The target is a ketosteroid isomerase-like protein from Caulobacteraceae.

Target sequence: MSVCSTLIGGSAVLAMAVGGPVSAIQSPDLDRHAVAATDIAFQAAVKRRDLATMDRILHEDFVLALGDGQTLTKAQLLAREHFVTYEQQDEDSGTQTVRVYGDTAIVTARLWLKGVGPNGTFDRRLWFSDTYIRTASGWRYAFAQASLPLPPAREEQD

Starting binder sequence: MTLEEILRAIRPELDDDEREVHNIMMATLEVDPELKEYLERLAEEQPDSRKLVVEVFRIFAELAKGDAYLSRLFERVADRFEQ

The two are predicted to dock like this:
Amino acid sequence: MSVCSTLIGGSAVLAMAVGGPVSAIQSPDLDRHAVAATDIAFQAAVKRRDLATMDRILHEDFVLALGDGQTLTKAQLLAREHFVTYEQQDEDSGTQTVRVYGDTAIVTARLWLKGVGPNGTFDRRLWFSDTYIRTASGWRYAFAQASLPLPPAREEQD
Amino acid sequence: MTLEEILRAIRPELDDDEREVHNIMMATLEVDPELKEYLERLAEEQPDSRKLVVEVFRIFAELAKGDAYLSRLFERVADRFEQ
């Protein structure tokens, strides 16, 4: 009884917003859009050093695997944020993809990172794969794999 | 009066916290063309821009329901424009 009521709520809200036959967004699409928006909220929080928002979105057991194989825990990621100032922390247009597999979702996108850190300035692009899991309190960011930096944009030199 | 023009026009009425969720909304529309197209169709069917703002921010509140803080800020903007 109560499980059925919970499942109906999300779809009904979006259908009511359209005011008629649901023309675009279905229940599975709702999860995809929620994860997409959560990914954007996290990127924005990183860019402005909003540790509180990062902490809420990150799963307690979060791990980031860097392109060179080093890993960072949630605590290490949050601590590192104090030493970086971002000019760019944005996903390139058209590159975000969200795939939902039940209670797991994977976001991939090409990220533009530009700023100043402890080792000097950086200006690079990389692909990431971020894993979100559904918890009682919503989608939580549990795992990330980042690529090595992409080569420079001038492909005729490469 | 496109969807983007309407949503940008309300920004001066928002406080700092509300502007942050406004930033998240605008950036989400930039990376999620399916959602953007859905909201553009909603805008075509809603000639009252105030009601459109309410509907859009409540959709984002639902998308953000896993984060009560962000969801509440989206709802607060919607409530302001419902008045």
């Amino acid at each position: 009884m109560s499980v059925c009521s919970t499942l109906i709520g999300g779809s009904a809200v979006l259908a009511m917003a359209v005011g008629g036959p649901v023309s675009a967004i279905q229940s599975p699409d709702l999860d995809r859009h929620a994860v997409a928006a959560t990914d954007i909220a996290f990127q924005a929080a990183v860019k402005r050093r909003d540790l509180a928002t990062m902490d809420r979105i990150l799963h307690e057991d979060f791990v980031l695997a860097l392109g060179d194989g080093q890993t960072l825990t949630k605590a290490q990621l949050l601590a590192r944020e104090h030493f970086v100032t971002y000019e760019q922390q944005d996903e390139d247009s058209g590159t975000q993809t969200v795939r939902v597999y039940g209670d797991t979702a994977i976001v991939t996108a090409r990220l533009w990172l530009k700023g100043v850190g402890p080792n000097g300035t950086f200006d690079r692009r990389l692909w990431f794969s971020d894993t979100y899991i559904r918890t009682a309190s919503g989608w939580r960011y549990a795992f990330a794999q980042a690529s090595l930096p992409l080569p420079p944009a001038r492909e005729e030199q490469d | 009066m496109t969807l983007e023009e309407i949503l940008r026009a309300i920004r001066p009425e928002l406080d700092d916290d509300e502007r942050e969720v406004h930033n998240i909304m605008m950036a989400t529309l930039e990376v999620d063309p399916e959602l953007k197209e859905y909201l553009e169709r909603l805008a075509e069917e809603q000639p009252d821009s105030r009601k459109l703002v309410v509907e859009v921010f409540r959709i984002f509140a639902e998308l953000a329901k896993g984060d009560a803080y962000l969801s509440r800020l989206f709802e607060r903007v919607a409530d302001r424009f419902e008045q």

Every structure and binding outcome here comes from computation, not from experiment.

## Arg41Glu

The first mutant, Arg41Glu in the binder's third helix, is expected to be a stronger binder. Neither side chain keeps a steady hold on the target, so the contacts don't explain the gain. This mutant becomes the reference, the design that later mutations build on and are compared with.

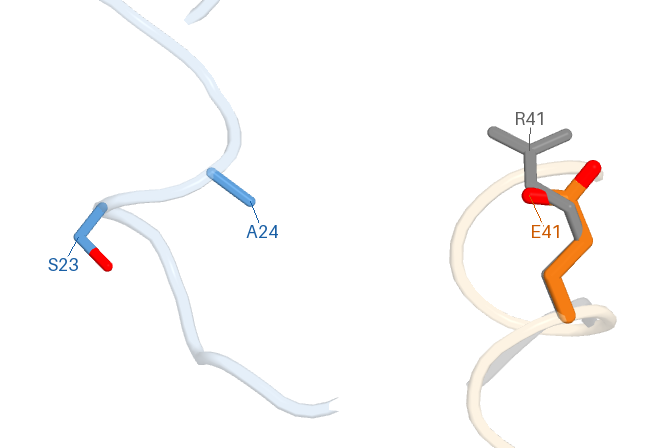
Arg41Glu with target Ser23 and Ala24, showing the old side chain in gray, the new one in orange and target residues in blue. In every panel, a dashed line is a polar contact in that particular model; the description keeps to bonds found in a majority of the models.

## Glu20Ala

In helix 2, Glu20Ala is predicted to diminish binding sharply. Glutamate lies against target Arg48 and forms a salt bridge with it. Alanine has neither charge nor reach, which may be why the mutant finds no reliable binding position. Glu20 stays.

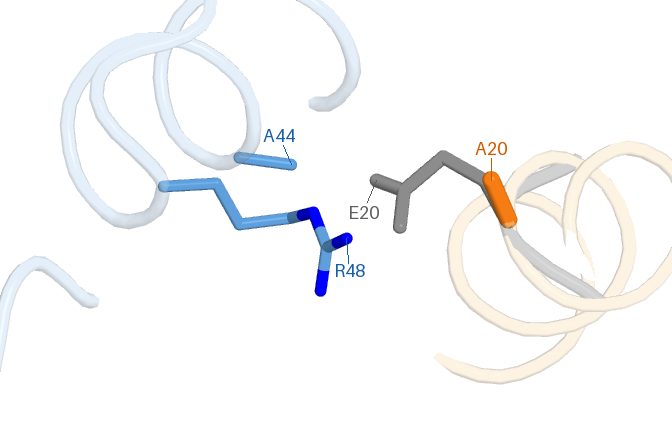
Glu20Ala overlaid on the reference pose, with target Ala44 and Arg48.

## Gly66Trp

The predicted effect of Gly66Trp, in the loop after helix 4, is strongly negative. Glycine makes a backbone hydrogen bond to target Arg140, while the mutant cannot be placed with confidence. Such a close approach probably leaves little room for tryptophan, and the mutation is dropped.

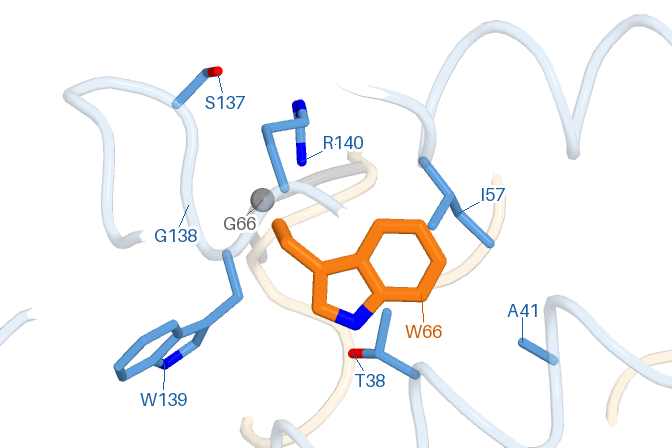
Gly66Trp with target Thr38, Ala41, Ile57 and Ser137 through Arg140.

## Glu34Val and Leu70Glu

Combining Glu34Val in helix 3 with Leu70Glu in helix 5 gives what is expected to be a much weaker binder. Glu34 pairs with target Arg32 and rests on His33, despite the like-charged Asp29 nearby. Leu70 only grazes target Ala41 and Arg56. The mutant's placement is uncertain, and either change could be responsible. Neither is kept.

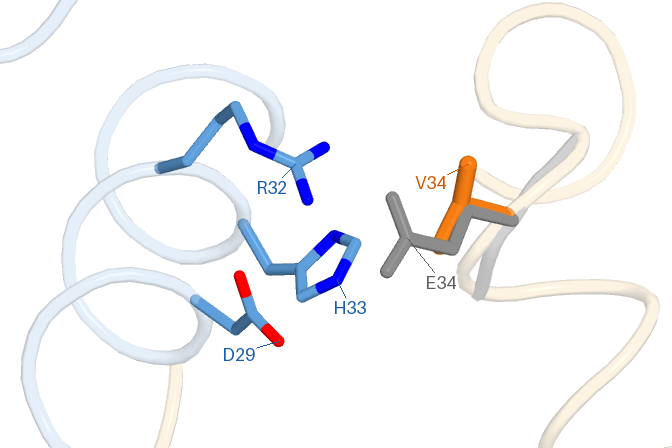
Glu34Val overlaid on the reference pose, with target Asp29, Arg32 and His33.

## Glu30Met and Leu70Gln

Glu30Met in helix 2, together with Leu70Gln, leaves predicted binding about the same. Position 30 skims target Ser93 before and after, while Gln70 lightly meets target Ala41 and Thr53 instead of Ala41 and Arg56. Such marginal contacts seem to tolerate these swaps. The reference stands.

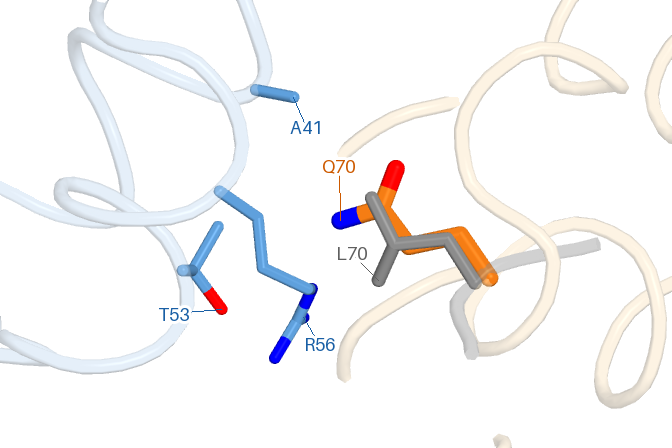
Leu70Gln with target Ala41, Thr53 and Arg56.

## Tyr69Glu

Tyr69Glu, in helix 5, is predicted to diminish binding greatly. The tyrosine lies against target Arg56. Glutamate might seem a natural partner for arginine, yet no dependable pose emerges, suggesting that the broad ring offers more here than an opposite charge. Tyr69 is retained.

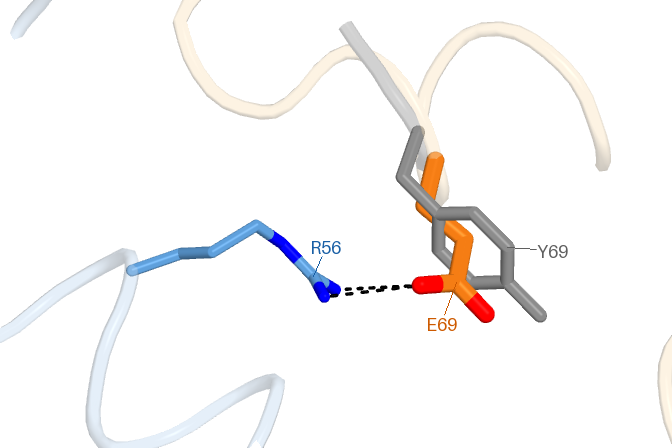
Tyr69Glu with target Arg56.

## Ala27His and Thr28Glu

For the helix 2 pair Ala27His and Thr28Glu, the predicted effect is very negative. Ala27 brushes target Ile40, and Thr28 sits on target Ala37. Larger polar side chains may fit this nonpolar patch poorly, though their effects can't be separated. The mutant has no convincing pose and is set aside.

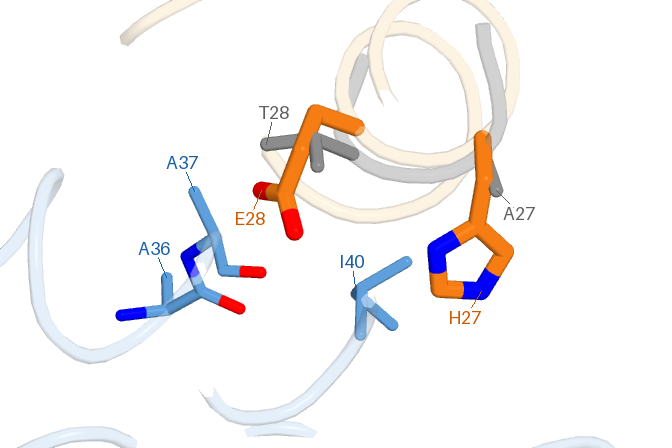
Ala27His and Thr28Glu overlaid on the reference pose, with target Ala36, Ala37 and Ile40.

## Leu70Tyr

The Leu70Tyr mutant is expected to be a far weaker binder. Leucine makes only glancing contact with target Ala41 and Arg56, yet with tyrosine the binding position becomes unclear. Since glutamine was tolerated, the ring's bulk is a likelier problem than its polar tip. Leucine remains.

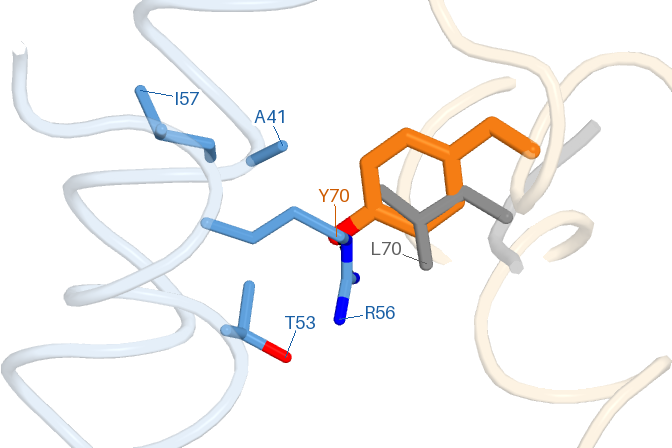
Leu70Tyr with target Ala41, Thr53, Arg56 and Ile57.

## Leu35Glu and Glu45Gln

Two helix 3 mutations, Leu35Glu and Glu45Gln, are together predicted to diminish binding severely. Leu35 presses against target His33, whereas Glu45 has no lasting contact. The mutant docks unreliably, perhaps because a charge replaces nonpolar packing, but neither mutation is tested alone. Both are discarded.

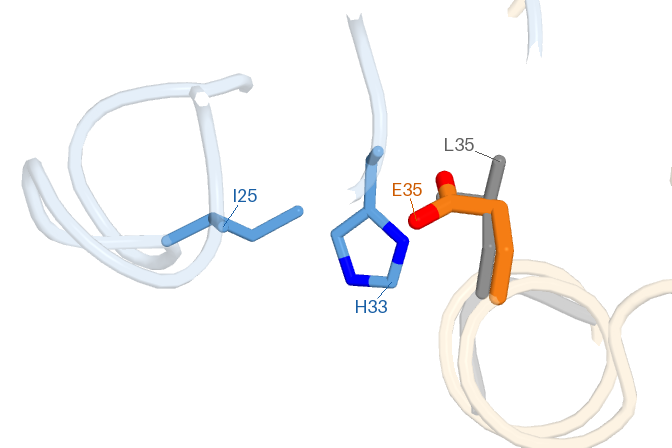
Leu35Glu overlaid on the reference pose, with target Ile25 and His33.

## Tyr38Phe

The predicted effect of Tyr38Phe, in helix 3, is roughly neutral. Tyrosine hydrogen-bonds to the backbone of target Pro21 and leans on Ala24 and Ile25. With phenylalanine the binder shifts and the ring meets target Met16 instead, so the hydrogen bond looks dispensable. The reference keeps its tyrosine.

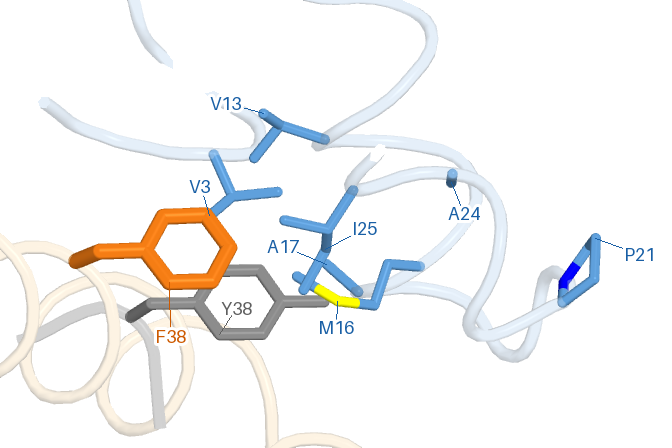
Tyr38Phe with target residues including Met16, Pro21, Ala24 and Ile25.

## Leu63Asn

With Leu63Asn in helix 4, the design is expected to be a much weaker binder. Leucine covers target His33 and Ala34. Polar asparagine probably can't replace that hydrophobic packing, and the mutant settles into no trustworthy pose. Leu63 stays.

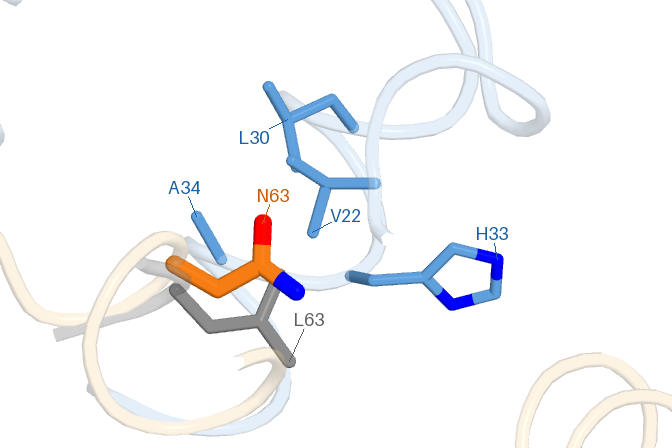
Leu63Asn overlaid on the reference pose, with target Val22, Leu30, His33 and Ala34.

## Glu20His and Glu62Lys

Pairing Glu20His with Glu62Lys in helix 4 has a strongly negative predicted effect. The mutations remove the glutamate that pairs with target Arg48 and reverse the charge of a residue resting on target Val22. No clear binding position remains, and either could be the cause. The reference is unchanged.

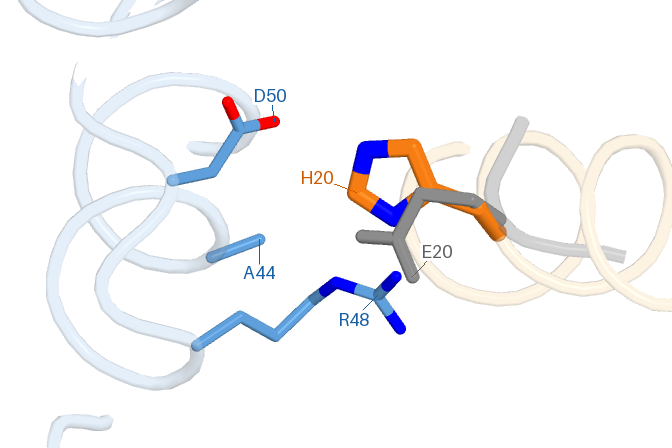
Glu20His with target Ala44, Arg48 and Asp50.

## Tyr69Lys

Tyr69Lys is predicted to diminish binding by a wide margin. Like tyrosine, lysine lies along target Arg56, but it brings two positive charges together. The binder shifts, and its Asp32 no longer rests on target His33. Repulsion may contribute, but glutamate also fared badly, pointing to the missing ring as the shared problem. Tyr69 is kept.

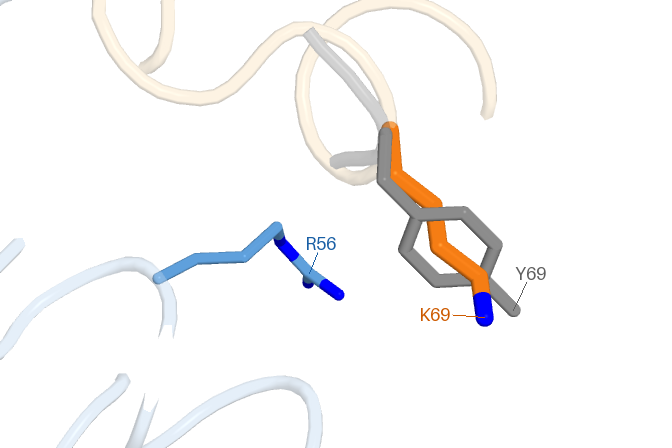
Tyr69Lys with target Arg56.

## Glu20Tyr

The Glu20Tyr mutant is expected to be a much stronger binder. Glutamate engaged only target Arg48, whereas tyrosine spreads across Ala44, Ala45, Arg48 and Asp50 and hydrogen-bonds to Asp50.

The binder shifts, and its Asp17 takes over the salt bridge to target Arg48. Binder Ile24 gains packing on target Ala44 and binder Leu70 on target Thr53, although binder Asp32 loses its packing on target His33. Tyrosine seems to repay the loss of glutamate with a reach and surface that alanine and histidine lack. This mutant is the new reference.

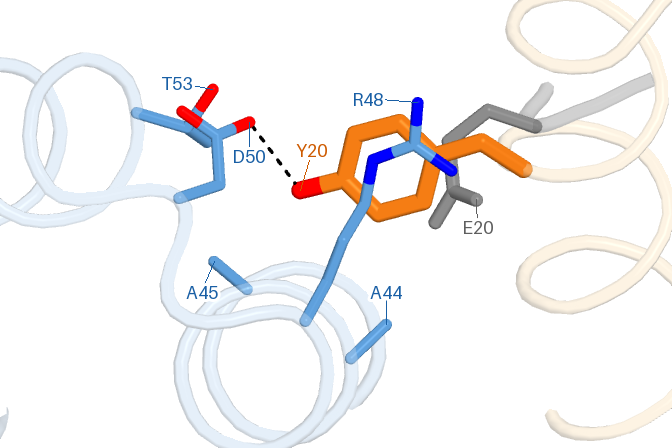
Glu20Tyr with target Ala44, Ala45, Arg48, Asp50 and Thr53.

## Tyr38Met and Ala64Met

Tyr38Met, combined with Ala64Met in helix 4, is predicted to boost binding. In the current reference, neither Tyr38 nor Ala64 touches the target consistently. After another shift in pose, Met38 reaches target Ile25, and Met64 nestles against target Ala37, Thr38 and Ala41. Flexible, nonpolar methionine plausibly suits both surfaces, though the credit can't be divided. Both mutations enter the reference.

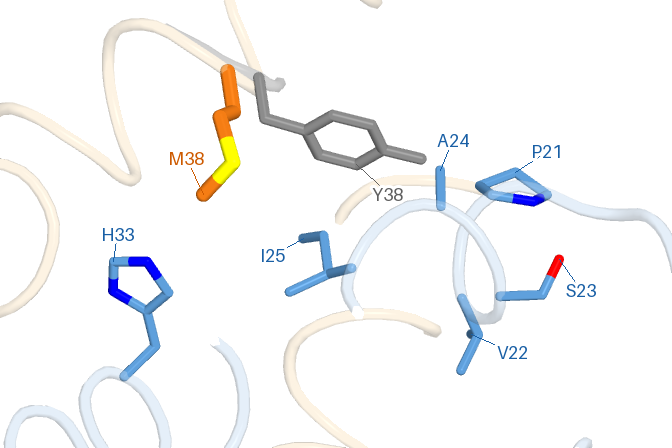
Tyr38Met with target Pro21 through Ile25 and His33.

## Glu34Lys and Met64Phe

The predicted effect of Glu34Lys with Met64Phe is strongly negative. Lys34 keeps neither glutamate's salt bridge to target Arg32 nor its packing on His33. Phe64 contacts target Ala34 and Ala37, giving up Thr38 and Ala41. As the binder moves, Gly66 loses its hydrogen bond to target Arg140, and Leu70 leaves target Thr53. The reversed charge, the rigid ring or both could be responsible. Neither is carried forward.

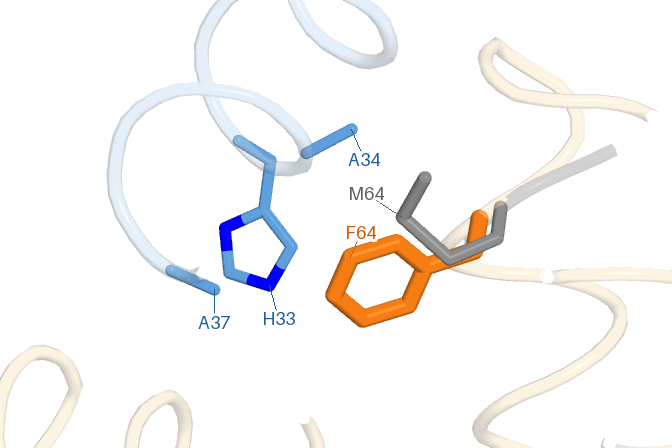
Met64Phe with the reference binder overlaid on the new pose, beside target His33, Ala34 and Ala37.

## Glu30Gln

Glu30Gln makes little difference to predicted binding. Glutamate just brushes target Ser93, and glutamine does the same with Ser93 and Gly94, so charge appears unimportant here. The reference keeps Glu30.

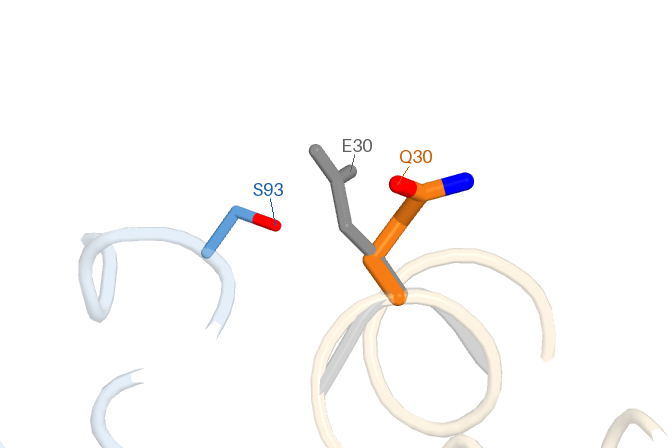
Glu30Gln with target Ser93.

## Leu63Arg

Leu63Arg is predicted to diminish binding substantially. Leucine's packing on target His33 and Ala34 disappears, arginine finds no steady partner, and the binder adopts a different pose. As with asparagine, a polar side chain seems ill suited to this spot. The mutation is dropped.

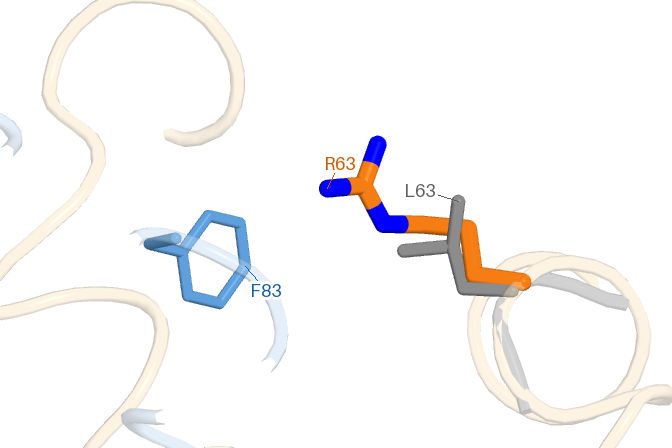
Leu63Arg with the reference binder overlaid on the new pose, shown with target Phe83.

## The final design

The best design carries Glu20Tyr, Tyr38Met, Arg41Glu and Ala64Met. It is expected to be a much stronger binder than the starting design, and its interface is modelled with confidence.

Final binder sequence: MTLEEILRAIRPELDDDERYVHNIMMATLEVDPELKEMLEELAEEQPDSRKLVVEVFRIFAELMKGDAYLSRLFERVADRFEQ

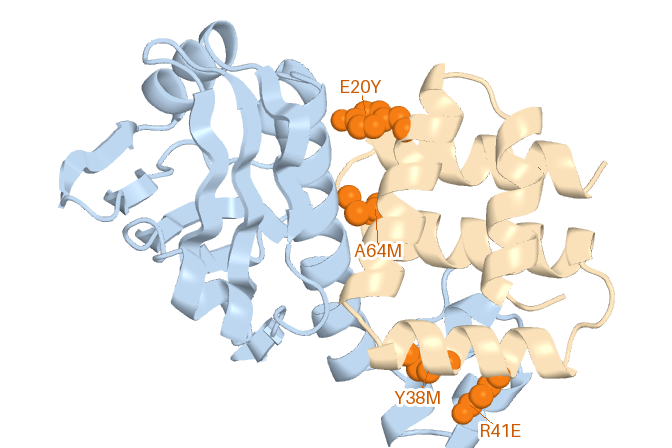
The final complex, with the target in pale blue, the binder in pale orange and side chains that differ from the start as orange spheres.

## What this target wants

The predictions favor close, largely nonpolar packing along the target helix from His33 to Ala44, supplied by binder Ile24, Thr28, Val31, Leu35, Leu63 and Met64. Beside this, binder Met38, Leu42, Ile59 and Glu62 cover target Pro21, Val22 and Ile25.

Around that core, they favor tyrosine at binder position 20, against target Arg48 and Asp50, and at 69, against target Arg56. Binder Asp17, Glu34 and Asp67 form salt bridges with target Arg48, Arg32 and Arg56 respectively, and Gly66 brings its backbone to target Arg140. Glutamate is preferred over arginine at binder position 41, for reasons the contacts don't reveal, while position 30 is permissive.

The predictions argue against alanine at binder position 20, polar side chains at 63, bulky rings at 66 or 70, and trading the ring at 69 for either charge. Larger polar residues at 27 and 28, a charge at 35, loss of the acid at 34, lysine at 62 and phenylalanine at 64 also look risky, though that evidence comes only from double mutants.